# Shaping a nanobody against a Pseudomonas VanZ-like protein

How can one binding surface suit oily side chains, exposed backbone and charged groups all at once? This site on a VanZ-like domain-containing protein from Pseudomonas mixes all three across two helices and their adjoining loops. A binder has to cover the nonpolar parts while giving hydrogen-bond partners to the polar groups it takes away from water.

Target sequence: MDPSTLQSLKLGIISATGLSRDALHIYVGLGLLIATSCITRKSLGSLSSWLVVLAGASLIELFDLMDDKASLGYWRWGASLHDIVNTLFWPTVLVVAYRFRLIKF

Starting nanobody (VHH): EVQLVESGGGLVQAGGSLRLSCVASGILSHDAILAWYRQPPGNERDWVATIDGDEGYYADSVKGRFTVSRDNAKNTLYLQMNSLEPEDTATYYCWDYDHLIWGQGTLVTVSS

Predicted starting complex, target first:
């Protein structure tokens, strides 16, 4: 019996990549921003692309919270907040920098 | 490379106490999340208690009777079980959340 299928998947990704959990969240955030901007043909500073990253990060962490409650008996709110911050930090920097005309792309 | 070995199980009369140990063969970080599960005969494995850092969390059925703790110097997780009831009869497993590793289990039998 495996009490956490989601955690098994995440551990498999960590093992295959050799990256820390924090690094993976940073890569996912930037990857989502880039992929969304490419598909919609908008700049990396696009608010709509940033909103997709926010939505994706929020959904992933909602599933993490539900899995944690089921397998550990409590809600790991701090861990999920930490992960959302890691996922959104650099996308937010890029959006803010673009909108204040500090960078162009 | 982390392996978990449970010990301390046995036969005890209702109202008695027992302390289970789970020794890790690797290095556990201070912030490792470890849990106790139990599987009553013929039933599914149920969550019992979790330790996250120094904080313990408990299933309603064991709250107030069981205490989870760790000794990082000995790489050991403990489950202190007090006021045991026949319903606590089960094989108790140690589980490492970060590595998804189970111990082999230790049987606890509570007789009335």

All structures and binding effects described here come from computation, and none is measured in a laboratory. Residues are numbered sequentially along each chain, without an antibody numbering scheme.

In the starting model, the nanobody uses its framework as well as its three variable loops, the CDRs. Framework Tyr37 and Trp47 hydrogen-bond to the backbone of target Ser71 and Leu72, respectively, while Tyr37 and Trp102 rest on target Pro3. Each variant is built on and compared with the best design so far, called the reference.

## I33R

Binder Ile33, in CDR1, lies against target Leu72 and Arg76. Swapping it for arginine is predicted to be strongly damaging. No reliable bound arrangement emerges, but a positive charge beside target Arg76 is a plausible cause. The starting design remains the reference.

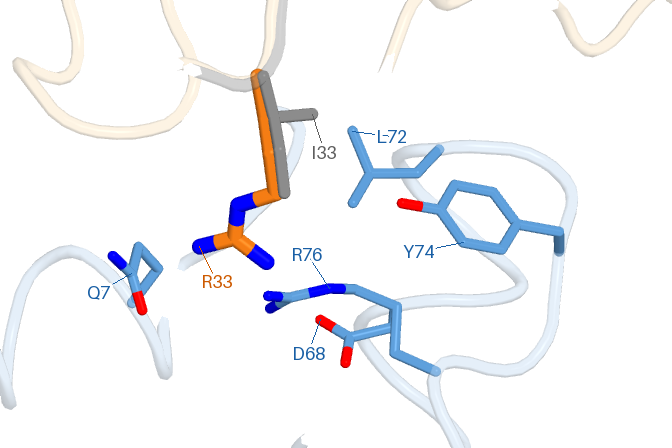
I33R is overlaid on the reference pose near target Leu72 and Arg76, with the old side chain gray, the new one orange and target residues blue. The close-ups each come from a single predicted structure, whose polar contacts are dashed; the description keeps to bonds found in a majority of the models.

## I33L, Y57M and Y97F

Alongside Ile33, this variant changes CDR2 Tyr57, which touches target Tyr74, and CDR3 Tyr97, which touches target Gln7 and Leu72 and hydrogen-bonds to Asp68. The combination is predicted to be severely deleterious. Its placement is uncertain, and although each swap looks chemically modest, none can be blamed alone.

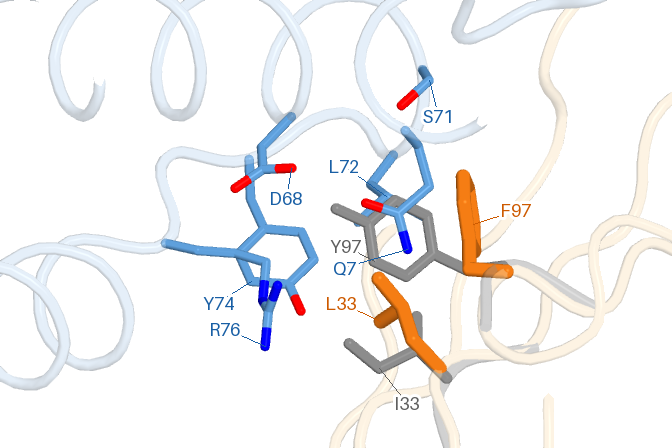
Y97F and I33L are overlaid on the reference pose near target Asp68, Leu72 and Arg76.

## Y57I

Here isoleucine replaces the binder ring that meets target Tyr74. The swap is predicted to be neutral and is not kept. Ile57 touches target Gly73 and Tyr74, suggesting that this contact does not require an aromatic ring.

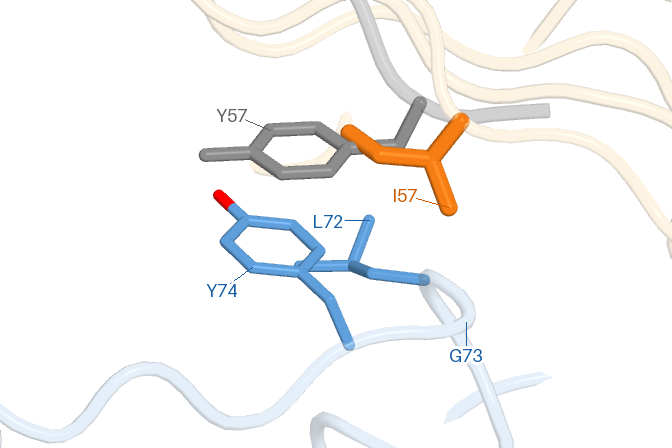
Y57I is shown beside target Gly73 and Tyr74.

## Y57E and Y97M

Glutamate replaces the binder tyrosine on target Tyr74, and methionine replaces the one on target Gln7, Asp68 and Leu72. Together they are predicted to be damaging. The new contacts are unclear, though losing both rings may leave the site less well covered.

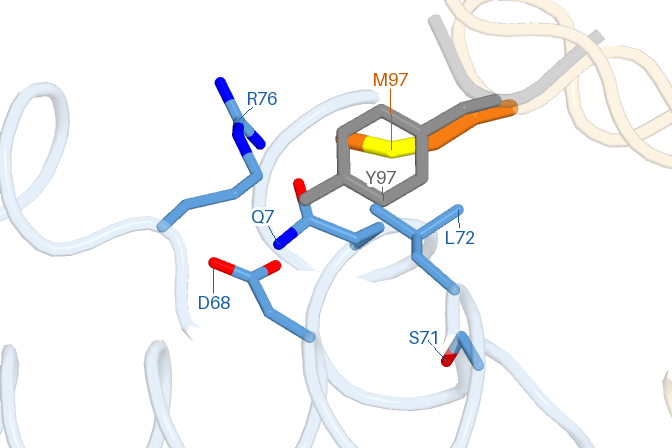
Y97M is shown with target Gln7, Asp68 and Leu72.

## D52Y, Y57I and Y97H

The same two tyrosines now change along with CDR2 Asp52, which hydrogen-bonds to target Tyr74. This variant is predicted to be highly deleterious, and it has no dependable pose. Since Y57I alone is tolerated, suspicion falls on the other swaps or on the combination.

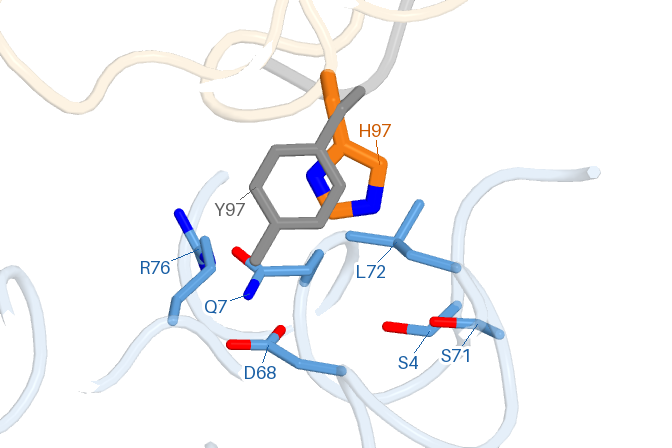
Y97H is shown among target Gln7, Asp68 and Leu72.

## Y97G

Glycine removes the whole binder side chain that reaches target Gln7, Asp68 and Leu72. The removal is predicted to be damaging. The model cannot place this variant with confidence. Tyr97 probably helps by bridging the two target helices, and glycine may also loosen CDR3.

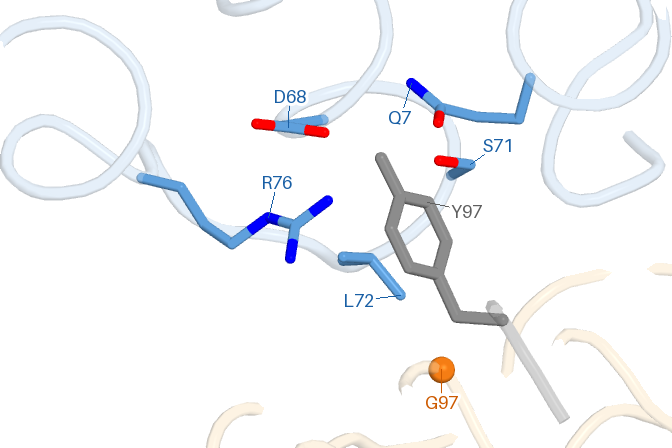
Y97G is shown opposite target Gln7, Asp68 and Leu72.

## Y57L

Leucine takes the place of binder Tyr57 against target Tyr74. Unlike its isomer isoleucine, it is predicted to be deleterious. Side-chain branching may matter, but there are no trustworthy contacts to explain the difference.

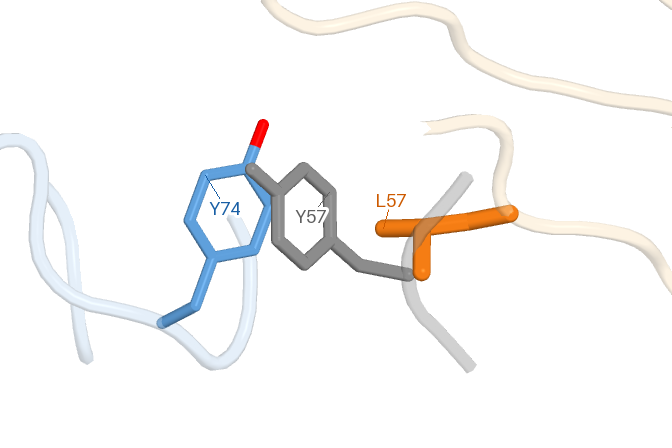
Y57L is shown next to target Tyr74.

## L100V

CDR3 Leu100 sits on target Gln7, Ser8 and Leu11. Shortening it to valine is predicted to be tolerated, with no clear gain, so the reference stands. Val100 reaches the same residues, which suggests that leucine's extra length adds little.

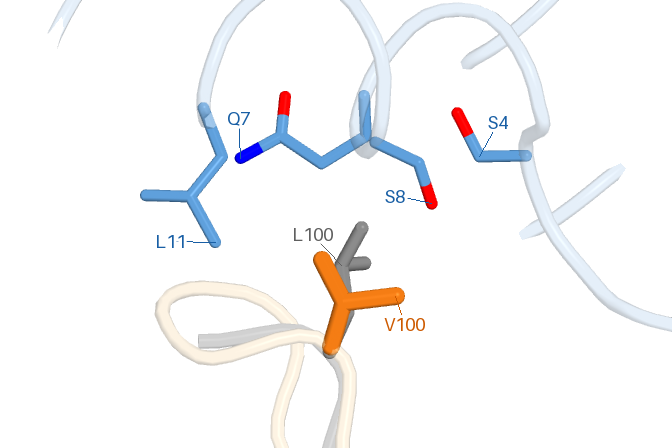
L100V is shown against target Gln7, Ser8 and Leu11.

## T50I, D52E and Y57R

All three swaps fall in CDR2, where Thr50 hydrogen-bonds to the backbone of target Leu72, and binder Asp52 and Tyr57 meet target Tyr74. The set is predicted to be damaging. Its geometry is unresolved, but isoleucine lacks threonine's hydroxyl, so a lost backbone bond is one candidate cause.

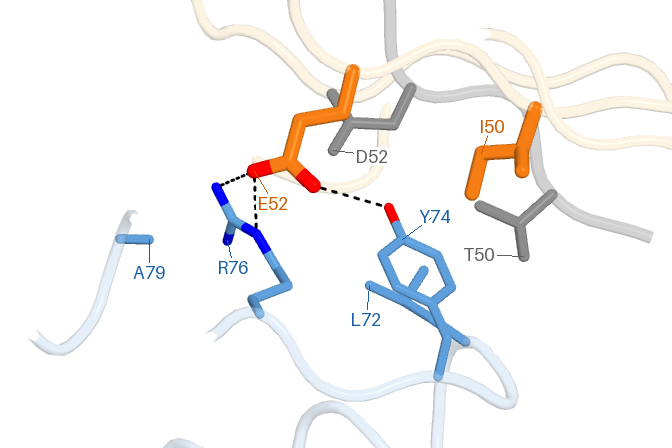
D52E and T50I are shown near target Leu72 and Tyr74.

## H99D and L100D

Aspartates replace CDR3 His99, which only grazes target Leu11, and Leu100, which covers target Gln7, Ser8 and Leu11. The pair is predicted to be beneficial, and this variant becomes the reference.

Binder Asp100 hydrogen-bonds to target Ser8 and still touches Leu11, while binder Asp99 stays peripheral. Binder Trp95 gains contact with target Leu72, and the backbone of binder Tyr97 bonds to target Gln7. A carboxylate likely suits the serine hydroxyl on this helix, although neither swap is tested alone.

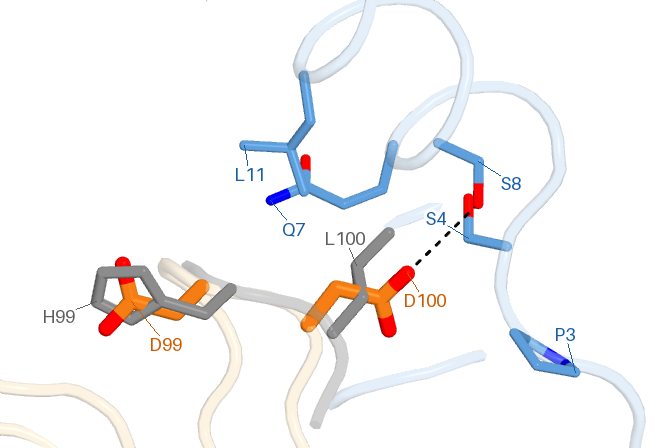
L100D and H99D are shown along target Gln7, Ser8 and Leu11.

## Y57R, Y97S and D99G

In the new reference, binder Tyr97 hydrogen-bonds to target Gln7, Asp68 and Arg76. It changes here with Tyr57, on target Tyr74, and Asp99, at the edge of target Leu11. The result is predicted to be strongly deleterious. No convincing pose is found; shrinking residue 97 may contribute, as Y97G suggests.

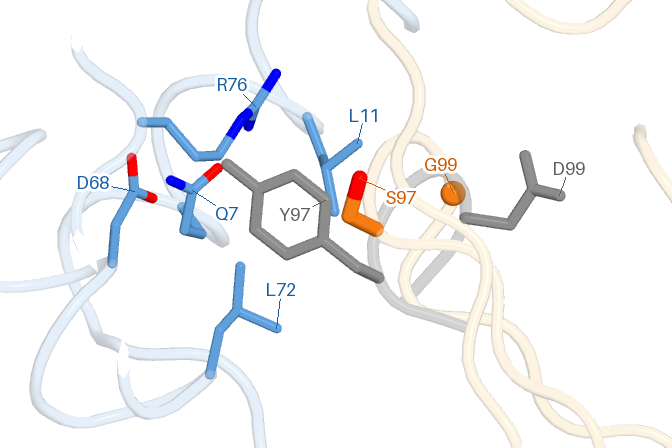
Y97S and D99G are shown with target Gln7, Leu11, Asp68 and Arg76.

## Y97W

Tryptophan replaces binder Tyr97, which lies on target Gln7 and Leu72 and bonds through its side chain to Asp68 and Arg76. The swap is predicted to be advantageous and is carried forward.

Trp97 keeps the backbone bond to target Gln7 and rests against Gln7, Leu72 and Arg76, giving up the bonds to Asp68 and Arg76. Elsewhere, binder Trp95 gains target Ser4, and binder Arg45 leaves target Met1. The broader ring probably repays the lost bonds by covering more surface, and tryptophan often pairs well with arginine.

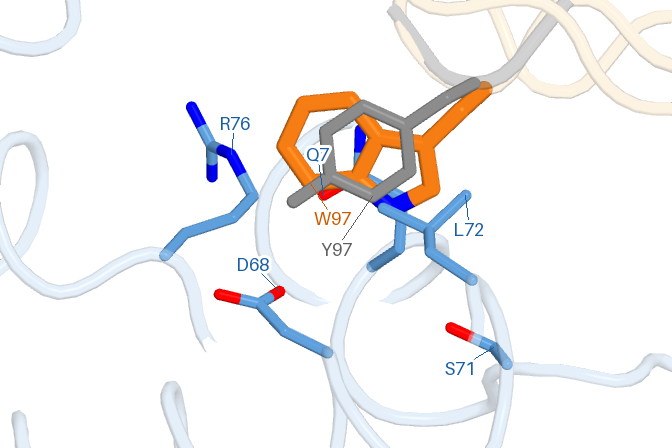
Y97W is shown among target Gln7, Leu72 and Arg76.

## H30D, D52H and E55D

Binder Asp52 touches and hydrogen-bonds to target Tyr74, whereas CDR1 His30 and CDR2 Glu55 make no lasting target contact. Changing all three is predicted to be beneficial, giving a new reference.

His52 retains the bond to target Tyr74 but not the packing. Across the interface, binder Asp100 moves its bond from target Ser8 to Ser4. Binder Trp102 also bonds to that serine, while Trp95 loses touch with it. A small shift in seating may be responsible, but the contacts do not reveal which swap matters.

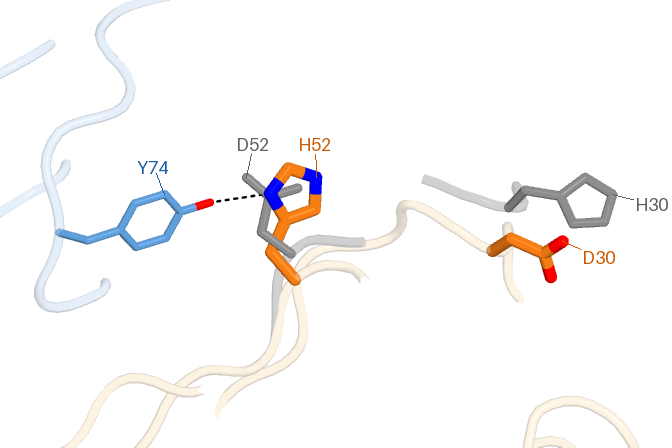
D52H and H30D are shown with target Tyr74.

## H52Y, W95Y and D100N

Binder His52 bonds to target Tyr74, CDR3 Trp95 covers target Pro3, Ser71 and Leu72, and binder Asp100 bonds to target Ser4. Replacing them together is predicted to be severely damaging.

Tyr52 touches target Tyr74 without a hydrogen bond, Tyr95 merely brushes target Ser4, and Asn100 bonds to target Ser8. Binder Trp102 also loses its bond to target Ser4. The lost packing at position 95 is a likely contributor, though the effects are mixed together.

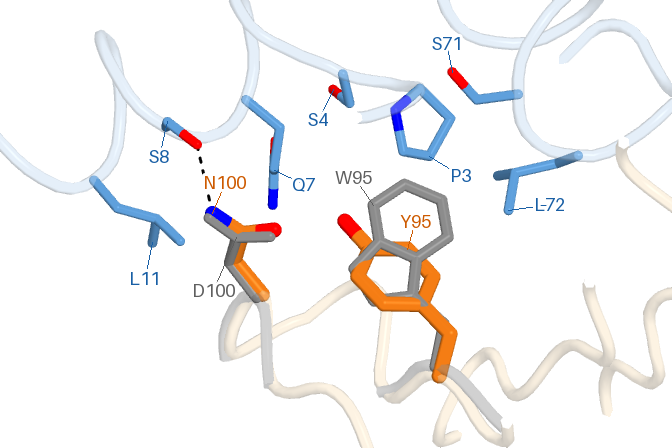
D100N and W95Y are shown near target Pro3, Ser4, Ser8 and Leu72.

## I33P, Y57R and D100N

These swaps alter the binder's contacts with target Leu72 and Arg76 (Ile33), Tyr74 (Tyr57), and Ser4 and Ser8 (Asp100). They are predicted to be highly damaging. The binder has no well-defined placement, so the cause is open; proline might distort the end of CDR1.

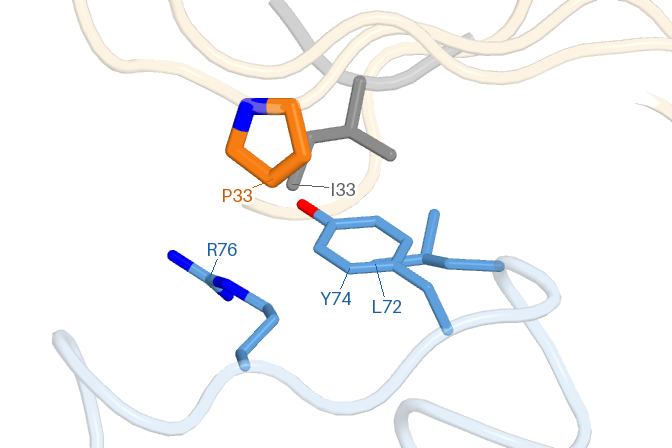
I33P is shown near target Leu72, Tyr74 and Arg76.

## Y57E

Glutamate now replaces binder Tyr57, on target Tyr74, as the only swap. It is predicted to be deleterious. Glu57 still reaches target Tyr74, but binder Asp100 and Trp102 lose their bonds to target Ser4, and Asp100 comes near the like charge of target Asp2. A poorer fit in CDR2 may thus disturb the other side of the interface.

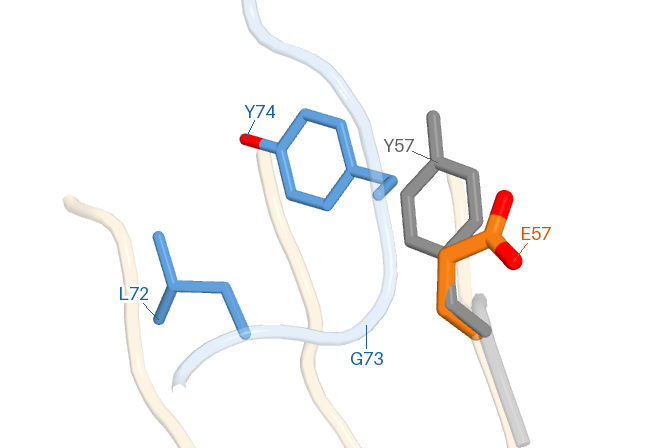
Y57E is shown beside target Gly73 and Tyr74.

## I33M

Methionine offers a longer, unbranched chain where binder Ile33 meets target Leu72 and Arg76. This change is predicted to be damaging. Met33 keeps target Leu72 but trades Arg76 for Tyr74, which binder Thr50 no longer touches. Taken with I33R, this suggests that a compact side chain fits better than a long, flexible one.

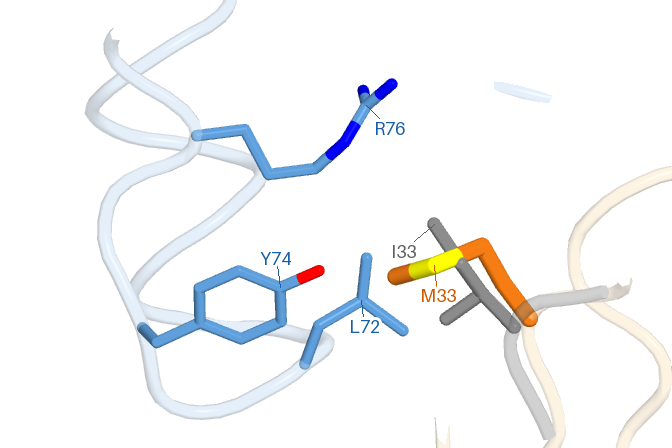
I33M is shown with target Leu72, Tyr74 and Arg76.

## T50I and W95F

Binder Thr50 bonds to the backbone of target Leu72 and touches Tyr74, while binder Trp95 spans target Pro3, Ser71 and Leu72. The double swap is predicted to be strongly deleterious. With no credible pose, the missing hydroxyl and the smaller ring both remain possible causes.

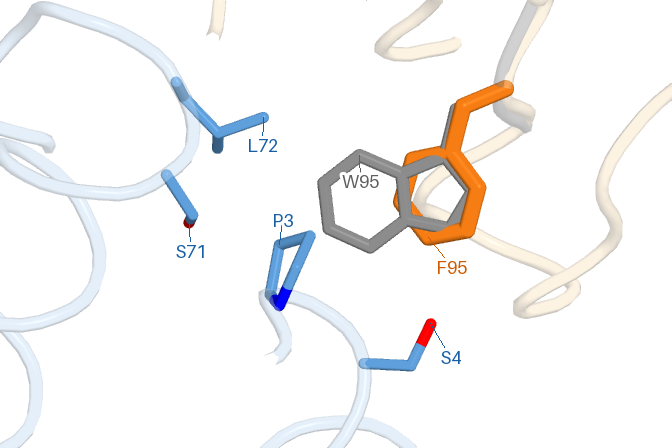
W95F is overlaid on the reference pose near target Pro3, Ser71 and Leu72.

## W95N

A small polar amide replaces the binder ring that covers target Pro3, Ser71 and Leu72. On its own, this swap is predicted to be severely deleterious. Asn95 makes no persistent target contact. Binder Trp47 and Trp97 pick up target Ser71, but Trp97 loses target Arg76 and Asp100 loses target Ser4. The large ring apparently both fills space and keeps its neighbors in position.

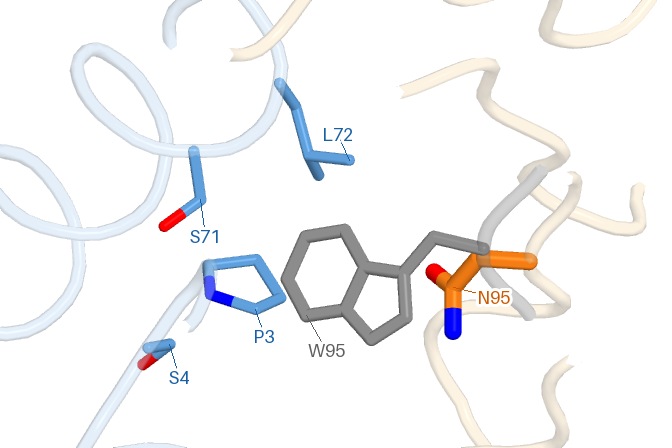
W95N is shown facing target Pro3, Ser71 and Leu72.

## The resulting design

The best design carries H30D, D52H, E55D, Y97W, H99D and L100D. Together these swaps are predicted to be strongly advantageous over the start, although confidence in the modelled interface is only moderate.

Final sequence: EVQLVESGGGLVQAGGSLRLSCVASGILSDDAILAWYRQPPGNERDWVATIHGDDGYYADSVKGRFTVSRDNAKNTLYLQMNSLEPEDTATYYCWDWDDDIWGQGTLVTVSS

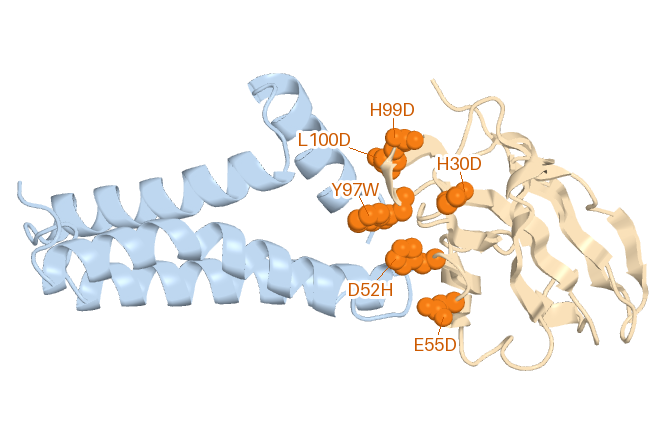
The whole final complex shows the target in pale blue and the binder in pale orange, with side chains that differ from the start as orange spheres.

## What this target wants from a binder

The predictions favor large aromatic side chains that bridge the two parts of the site. Binder Trp95 covers target Pro3, Ser71 and Leu72, and binder Trp97 covers target Gln7, Leu72 and Arg76. Beside them, the compact binder Ile33 fits against target Leu72 and Arg76.

Around this core, the favored design supplies hydrogen bonds: Thr50 to the backbone of target Leu72, His52 to target Tyr74, and Asp100 to target Ser4. Support for these three comes only from combined swaps. Binder position 57 accepts tyrosine or isoleucine against target Tyr74. Framework Tyr37, Trp47 and Trp102 add packing and hydrogen bonds, but are never varied.

The predictions argue against small side chains at binder positions 95 and 97, arginine or methionine at 33, and leucine or glutamate at 57. Removing the hydroxyl at 50 also looks risky, though that swap is never isolated.